The binder covers a surface of orotate phosphoribosyltransferase from Desulforamulus reducens that runs from the N-terminal helix, across neighbouring strands and loops, to a stretch near the C-terminus. It is a nanobody, numbered sequentially along its chain rather than by an antibody scheme. All structures and binding effects here are model predictions, and experiments might show something different.

Target sequence: MNREEIIDIFTKTGAMLSGHFRLTSGKHSNRYFQCAQVLQHPQYTQKLCQELANRFENQGVQTVIGPAMGGILVSYEVARSLGVRSLFTERENGKMSLRRSFSLQPGEKVLVVEDVITTGGSVAEVIEVVKSLGGEVVGVGVLVDRSNGKANLGVRTEALLTVSVETYDPDNCPLCDQGLPAVKPGSRQIT

Starting nanobody, the first baseline: QVQLVESGGGVVQTGDSLMLSCTVSGHVSISDLMGWFRQTPRKQREFVAAIIEALGVTIYGNSVKGRFTVSRDNAKNMVYLRMNSLKPEDTAVYFCAVHLFVLTPSGELKEYFYWGQGTQVTVSS

Backbone model:
């Protein structure tokens, strides 16, 4: 699966949008991501997660783990493609943890996955959970890296789509200068 | 790779309605912004209306809000502008526009506006 095919899935599903957007931070951007728009389609999720799984083929992965909520479906489909079990972490009092009586064996080889990373903070927490339980992190697989490769996780990281996302202050926004009003996603009107 | 052809312009009277059409050739998706801008001889190009199908969002310039409606027919690759209660101030060349992702030969993802040639709308007082 090449980069053009991956981009086509993200655009045809509405998961990656071009335009002029007002983010929850109040900053403006020319791109907006809603990765759940892909994940609602099992056939596309399966295709993308198969491609991600293929990149870790023959690495001895025994378990795939991702943080809830965004990582659950990705973990499941990647694990299905690799023929291994799927786990997920959850926050408990703000702390990333492995719950549900899930466990790892000492030395277990784990692939960590996520749908989208920005700073990579949640994935870094999952890595630390795996290490604290005696697991060995083989790598990280993500559908979208919005940091354009700048998130340094200290392990092999594979992203199906790597992009930069430029943000602008509303007072100094070249998108405003183009005359296109900013849209807040989820709204049917702009101010 | 994307080409846009506007139609439906003409001369009308104040208070009339008019519908502009834009045929888009090339690949567009529900993620692409499609819309309309207008130009008079002495002013910068002014935003009129746009639609982002994937968000279910339409956007209007303040001067046309409540009078104009933008819509899209994805099966036909068309975008429309219905203009009601036309005023002499609406006299302009109307341009169809699409804002979409393009993958450069180097593999970089970029966004571009593509523009039509424009269609003249003249509103007589």
């Amino acid at each position: 699966m090449n980069r053009e095919e991956i981009i086509d899935i993200f655009t045809k599903t509405g998961a990656m949008l071009s335009g002029h957007f007002r983010l929850t931070s109040g900053k403006h951007s020319n791109r907006y991501f809603q990765c759940a728009q892909v994940l609602q389609h099992p056939q596309y999720t399966q295709k993308l997660c198969q491609e991600l799984a293929n990149r870790f083929e023959n690495q001895g992965v025994q378990t795939v783990i991702g943080p809830a909520m965004g990582g659950i479906l990705v973990s499941y489909e990647v694990a299905r493609s690799l023929g291994v079990r799927s786990l997920f972490t959850e926050r408990e009092n703000g702390k990333m943890s492995l719950r549900r009586s899930f466990s790892l064996q000492p030395g277990e080889k784990v692939l960590v996955v996520e749908d989208v990373i920005t700073t990579g903070g949640s994935v870094a927490e999952v890595i630390e959970v795996v290490k604290s339980l005696g697991g060995e992190v083989v790598g990280v697989g993500v559908l979208v890296d919005r940091s354009n490769g700048k998130a340094n996780l200290g392990v092999r990281t594979e992203a199906l789509l790597t992009v930069s996302v430029e943000t602008y202050d509303p007072d100094n926004c070249p998108l405003c200068d183009q005359g296109l009003p900013a849209v807040k996603p989820g709204s049917r009107q702009i101010t | 790779q994307v080409q846009l052809v506007e139609s439906g312009g003409g001369v009308v009277q104040t208070g009339d309605s008019l519908m502009l059409s834009c045929t888009v050739s090339g690949h567009v998706s529900i993620s692409d912004l499609m819309g309309w801008f207008r130009q008079t001889p002495r002013k910068q190009r002014e935003f009129v209306a746009a639609i982002i199908e994937a968000l279910g969002v339409t956007i209007y310039g303040n001067s046309v809000k409540g009078r104009f409606t933008v819509s899209r027919d994805n099966a036909k690759n068309m975008v429309y502008l219905r203009m009601n209660s036309l005023k002499p101030e609406d006299t302009a060349v109307y341009f169809c526009a699409v804002h979409l992702f393009v993958l450069t030969p180097s593999g970089e993802l970029k966004e571009y506006f593509y523009w039509g040639q424009g269609t003249q709308v003249t509103v007589s007082s």

Round 1 combines S31I, G107P and L109I in the binder. S31 in CDR1 hydrogen-bonds to the backbone of target T11 and M16. In CDR3, the G107 backbone bonds to target R3, and L109 contacts target I7, M16 and R31. The modelled interaction gets much weaker. No reliable pose emerges, although losing the serine hydroxyl and stiffening the loop with proline are plausible costs.

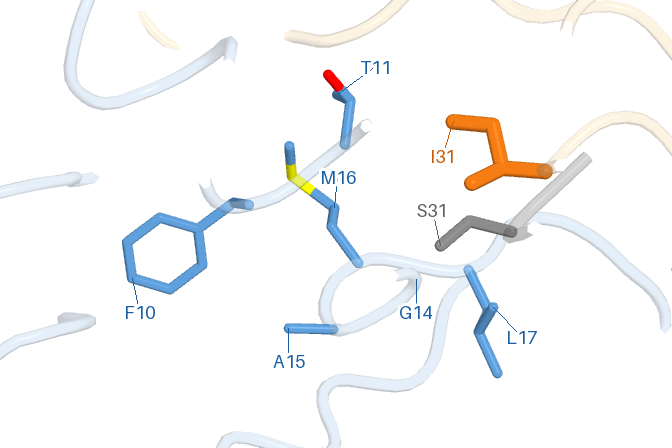
S31I near target T11, M16 and L17, with the old side chain gray, the new one orange and target residues blue. These views use one predicted model apiece and draw its polar contacts as dashes; the discussion ignores those that don't recur across predictions.

Round 2 tests F101N and K110Y in CDR3. F101 lies against target M16, L17, S18 and R31, while K110 only grazes R31. The variant underperforms badly in silico. Its placement is uncertain, but a small polar amide probably cannot replace the ring's broad packing.

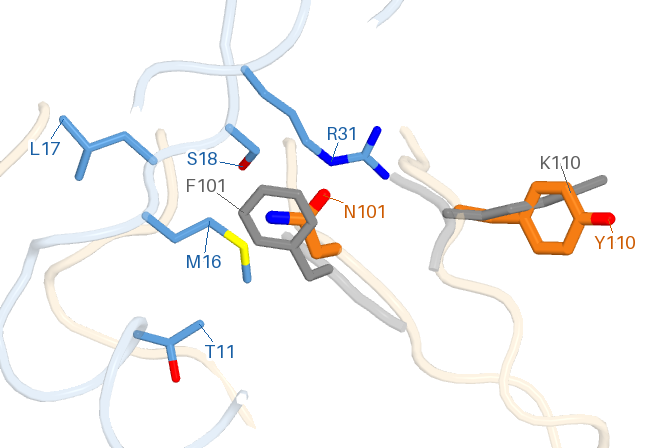
F101N and K110Y beside target M16, L17, S18 and R31.

Round 3 pairs A54G in CDR2 with H99Y in CDR3. A54 skims target G14 and L17, and H99 packs and hydrogen-bonds at target S18 and G19. The pair is expected to enhance affinity and becomes the baseline. The G54 backbone bonds to target Q34, while Y99 reaches target L175 and hydrogen-bonds to N30. Binder S31 trades its earlier hydrogen bonds for bonding to target S18. Glycine's flexibility and tyrosine's reach may both help.

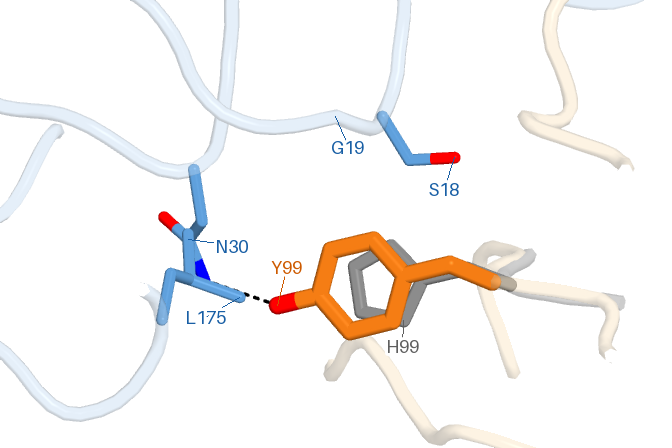
H99Y among target S18, G19, N30 and L175.

In round 4, D32T changes a CDR1 residue that brushes target S18, and F101I replaces the ring over target M16 to S18 and R31. Predicted affinity falls sharply. T32 bonds to the S18 backbone, but I101 retains only S18, suggesting that a branched aliphatic chain covers too little of this patch.

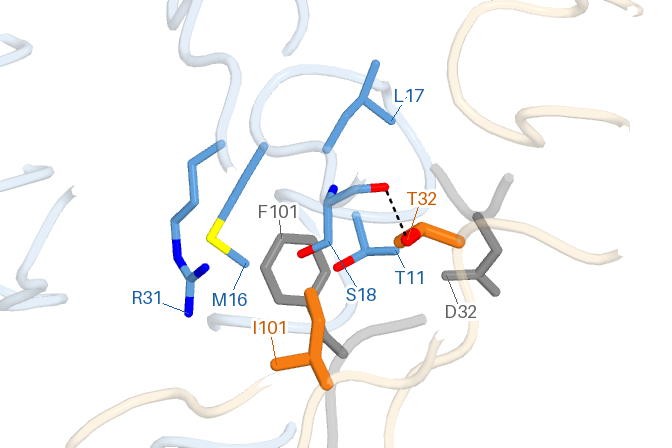
F101I and D32T near target M16, L17, S18 and R31.

Round 5 introduces S31T, F101Y and L109Y. S31 contacts target T11, L17 and S18, while F101 and L109 share target M16 and R31. This design falls far below the baseline in silico. T31 hardly engages, Y101 leaves target L17 and S18, and Y109 shifts to target R3 and I7, losing its backbone bond to R31. The larger side chains may displace both loops.

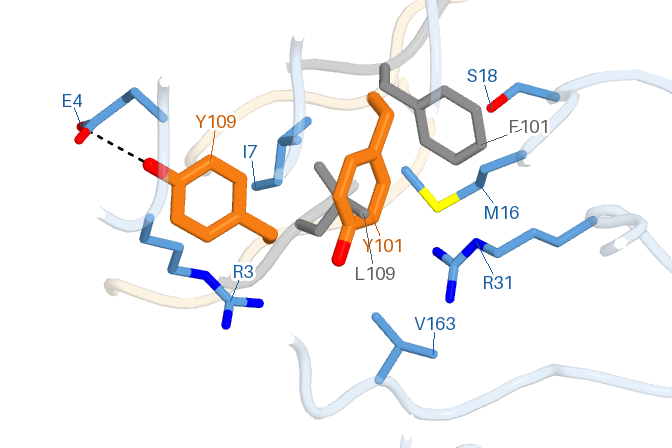
F101Y and L109Y with target R3, I7, M16, S18 and R31.

Round 6 makes Y99T and L100I. Y99 spans target S18, G19, N30 and L175, whereas L100 makes only glancing contact with S18. A large reduction in affinity is expected. The complex cannot be modelled with confidence, but threonine is presumably too short to match tyrosine's reach.

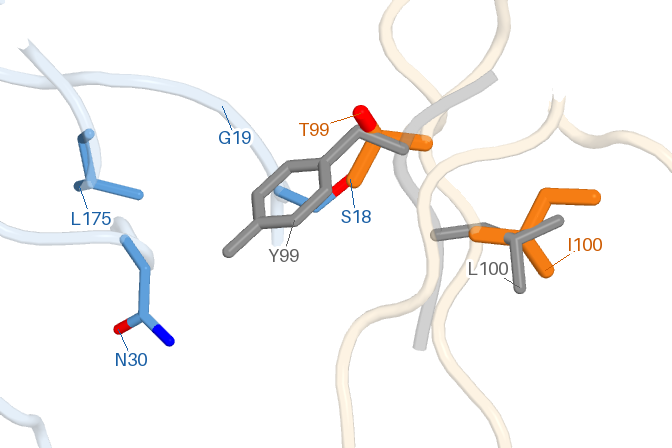
Y99T and L100I beside target S18, G19, N30 and L175.

Round 7 brings E111R and F113I to CDR3. E111 hydrogen-bonds to target N30 and forms a salt bridge with R31, and F113 rests on target L175 and Q178. The modelled interaction weakens greatly, and no dependable pose results. Placing a positive charge beside target R31 is a likely penalty, possibly compounded by the lost ring.

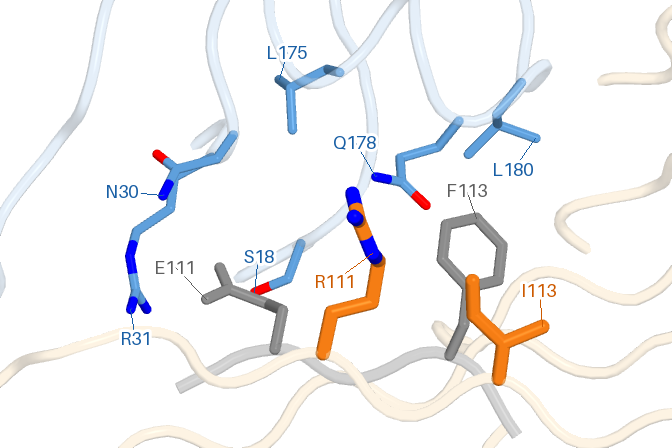
E111R and F113I near target N30, R31, L175 and Q178.

Round 8 couples S29A in CDR1 with F101Y. S29 bonds to the backbone of target T11, and F101 covers target M16 to S18 and R31. The pair underperforms in silico. A29 cannot make the serine's bond, while Y101 moves to target I7 and T11, hydrogen-bonding to the latter. The new bond apparently does not repay the lost contacts.

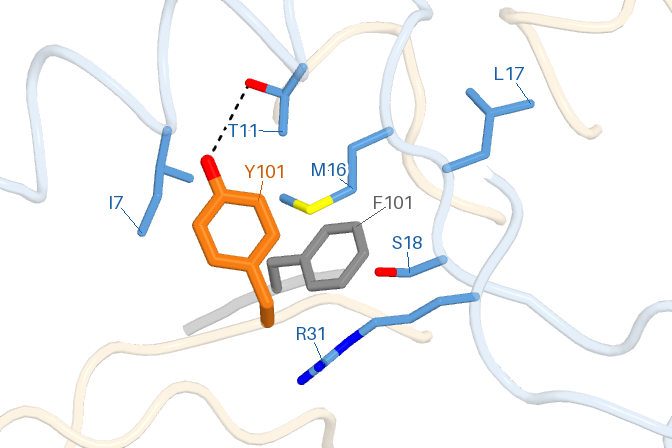
F101Y among target I7, T11, M16, L17, S18 and R31.

Round 9 tries D32M and L103F. D32 is in marginal contact with target S18, and L103 in CDR3 sits against R3, E4 and I7 of the target helix. Computed binding is much weaker. Either bulkier side chain might crowd the interface, but without a trustworthy pose the cause remains open.

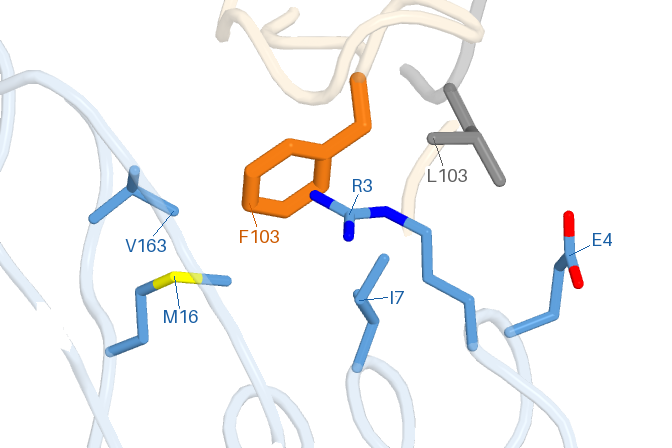
L103F beside target R3, E4 and I7.

Round 10 combines L33Y, I59F and L109F. L33 in CDR1 contacts target G19 and L180, I59 in CDR2 contacts target P181 and V183, and L109 meets target I7, M16 and R31. The variant underperforms by a wide margin in silico. F109 adds target V163 but loses the backbone bond to R31, Y33 loses G19, and F59 loses P181. These sites may fit aliphatic chains better than rings.

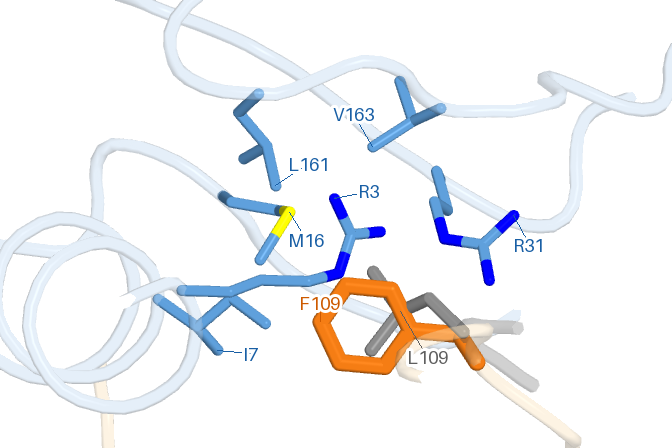
L109F among target I7, M16, R31 and V163.

Round 11 tests I52M and E111N. I52 in CDR2 touches target L17 and F21, and E111 engages target N30 and R31, the latter through a salt bridge. The modelled interaction gets stronger, and both substitutions are carried forward. M52 keeps F21 and exchanges L17 for target V183, while N111 hydrogen-bonds to target S18, N30 and R31. The salt bridge thus seems dispensable, perhaps because an amide can both donate and accept hydrogen bonds.

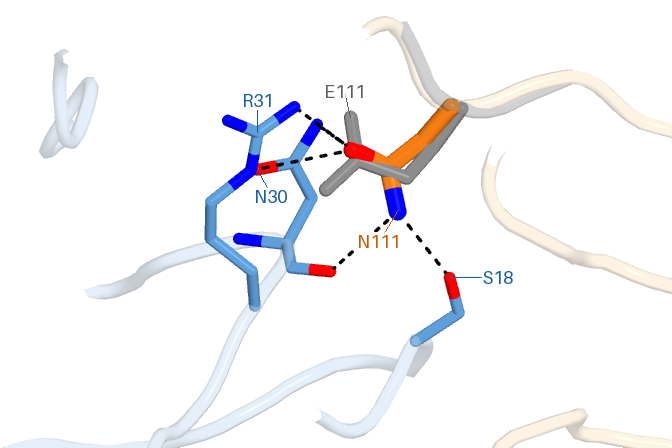
E111N beside target S18, N30 and R31.

Round 12 makes L55E, Y99Q and L109K. L55 in CDR2 lies on target L17 and F21, Y99 extends to target N30 and L175, and L109 covers target I7 and M16. The set is expected to reduce affinity greatly. No convincing pose is found, though charges placed against nonpolar patches are probably costly to desolvate.

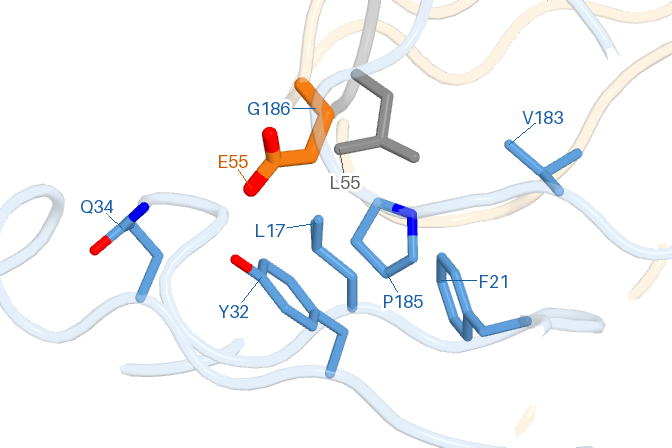
L55E near target L17, F21 and Y32.

Round 13 introduces G54I, F101L and G107S. The glycines bond through their backbones to target Q34 and R3, respectively, and F101 lies over target M16 to S18 and R31. The modelled interaction gets weaker. S107 preserves its bond, I54 swaps Q34 for packing against target G14 and L17, and L101 makes only faint contacts. Leucine probably leaves the ring's site underfilled.

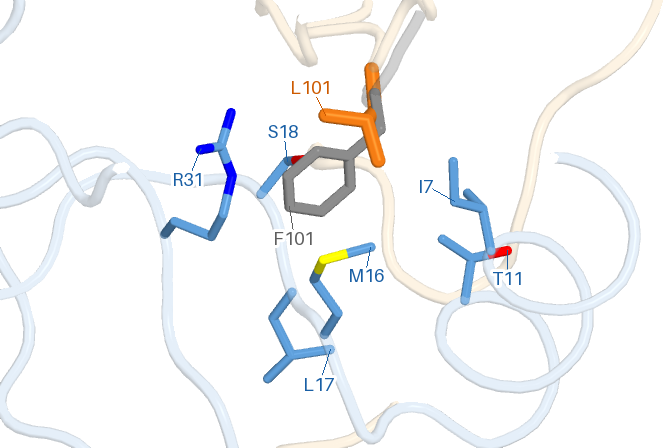
F101L among target M16, L17, S18 and R31.

Round 14 pairs Y99F with N111D. Both original residues hydrogen-bond to target N30, and N111 also bonds to target S18 and R31. Predicted affinity declines. F99 keeps most of the packing but loses N30, while D111 forms a salt bridge with R31 and loses S18. Neutral hydrogen bonds may matter more here than charge pairing.

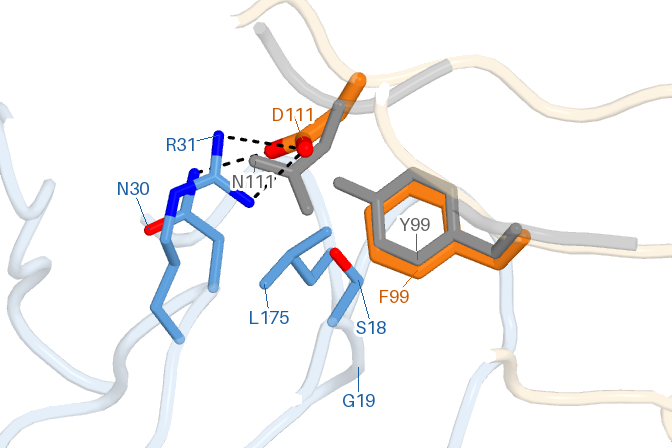
Y99F and N111D beside target S18, G19, N30, R31 and L175.

Round 15 changes CDR1 with S31Q and L33N. S31 shares a backbone hydrogen bond with target S18, and L33 contacts target G19 and L180. The pair underperforms heavily in silico. Q31 touches target G14 and L17 but loses the S18 bond, and N33 gives up its packing for a bond to the S18 backbone. Neighbouring binder I30 leaves target T13 and G14, suggesting that the loop is unseated.

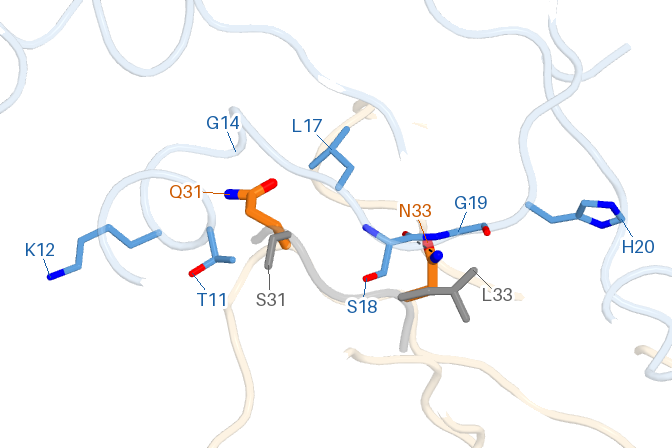
S31Q and L33N near target T11, G14, L17, S18 and G19.

Round 16 applies L100Q, G107Q and Y112E to CDR3. L100 grazes target S18, the G107 backbone bonds to target R3, and Y112 has no persistent contact. The variant outperforms the baseline in silico and replaces it. Q107 keeps the backbone bond and adds packing against R3, a plausible source of the gain. Q100 and E112 remain peripheral, so contacts do not explain any contribution from them.

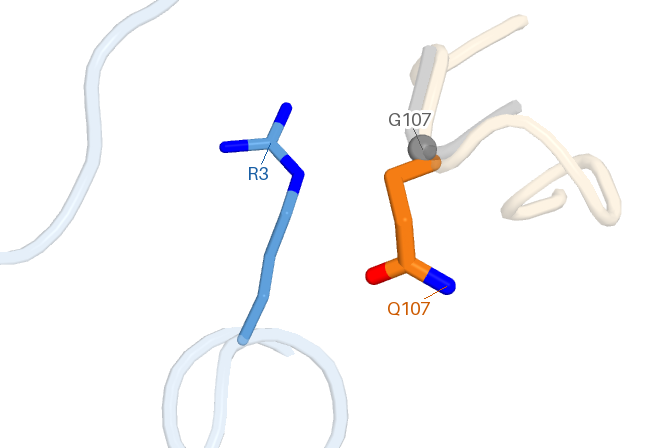
G107Q beside target R3.

Round 17 tests M52Y and Y99I. M52 lies against target F21 and V183, and Y99 spans target S18, G19, N30 and L175. The substitutions are expected to reduce affinity. Y52 adds target G19 and a bond to the H20 backbone, but I99 only brushes target S18 and L180. The loss at position 99 probably outweighs any gain at 52.

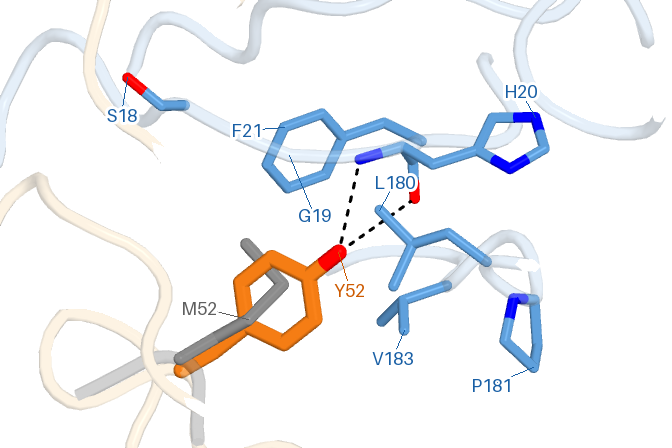
M52Y among target G19, H20, F21 and V183.

Round 18 combines S31V and Y99T. S31 contacts target T11, L17 and S18, while Y99 reaches from S18 to target N30 and L175. The modelled interaction becomes far weaker, with no well-defined pose. Branching may crowd position 31, and threonine likely leaves the tyrosine's site largely empty.

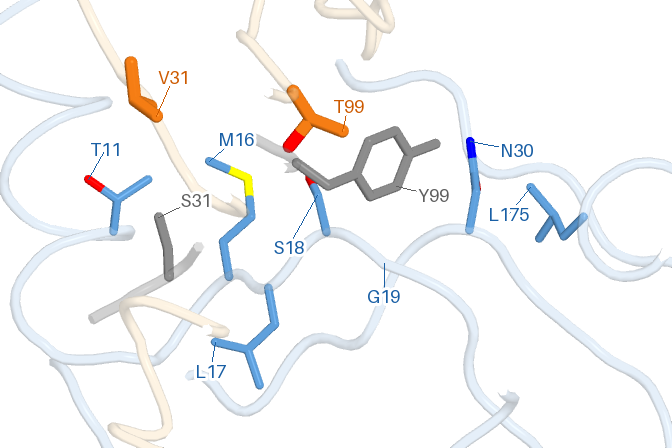
Y99T and S31V near target T11, L17, S18, N30 and L175.

The best design is the round 16 baseline, which carries I52M, A54G, H99Y, L100Q, G107Q, E111N and Y112E. It far outperforms the starting nanobody in silico, and its interface is predicted with confidence.

Final sequence: QVQLVESGGGVVQTGDSLMLSCTVSGHVSISDLMGWFRQTPRKQREFVAAIMEGLGVTIYGNSVKGRFTVSRDNAKNMVYLRMNSLKPEDTAVYFCAVYQFVLTPSQELKNEFYWGQGTQVTVSS

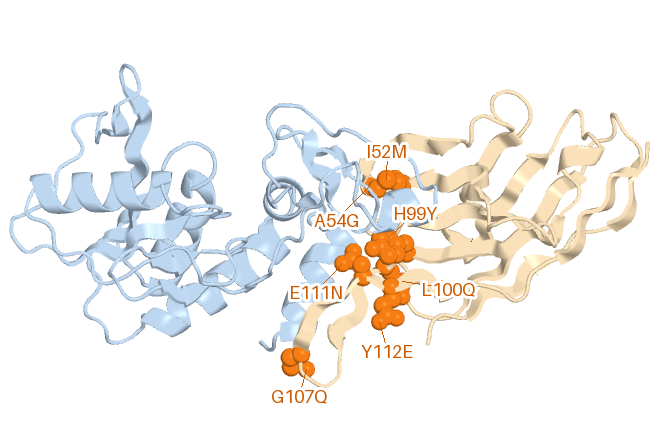
The final complex, with the target pale blue, the binder pale orange and side chains that differ from the start as orange spheres.

Because no substitution is tested alone, the preferences of individual positions remain inferences. The predictions favor a binder centred on target M16 to G19, N30 and R31, with a small serine at binder position 31, phenylalanine at 101, tyrosine at 99 for both packing and hydrogen bonding, and a neutral amide at 111. Around this centre they favor aliphatic side chains: L103 and L109 against target I7, M52 and L55 against target F21, and L33 and I59 against target L180 to V183. Glycine suits binder position 54, and glutamine at 107 adds contact with target R3. They argue against enlarging position 31, replacing the rings at 99 and 101, putting aromatics at 33, 59, 103 or 109, and placing charge on the nonpolar patches or a positive residue opposite target R31.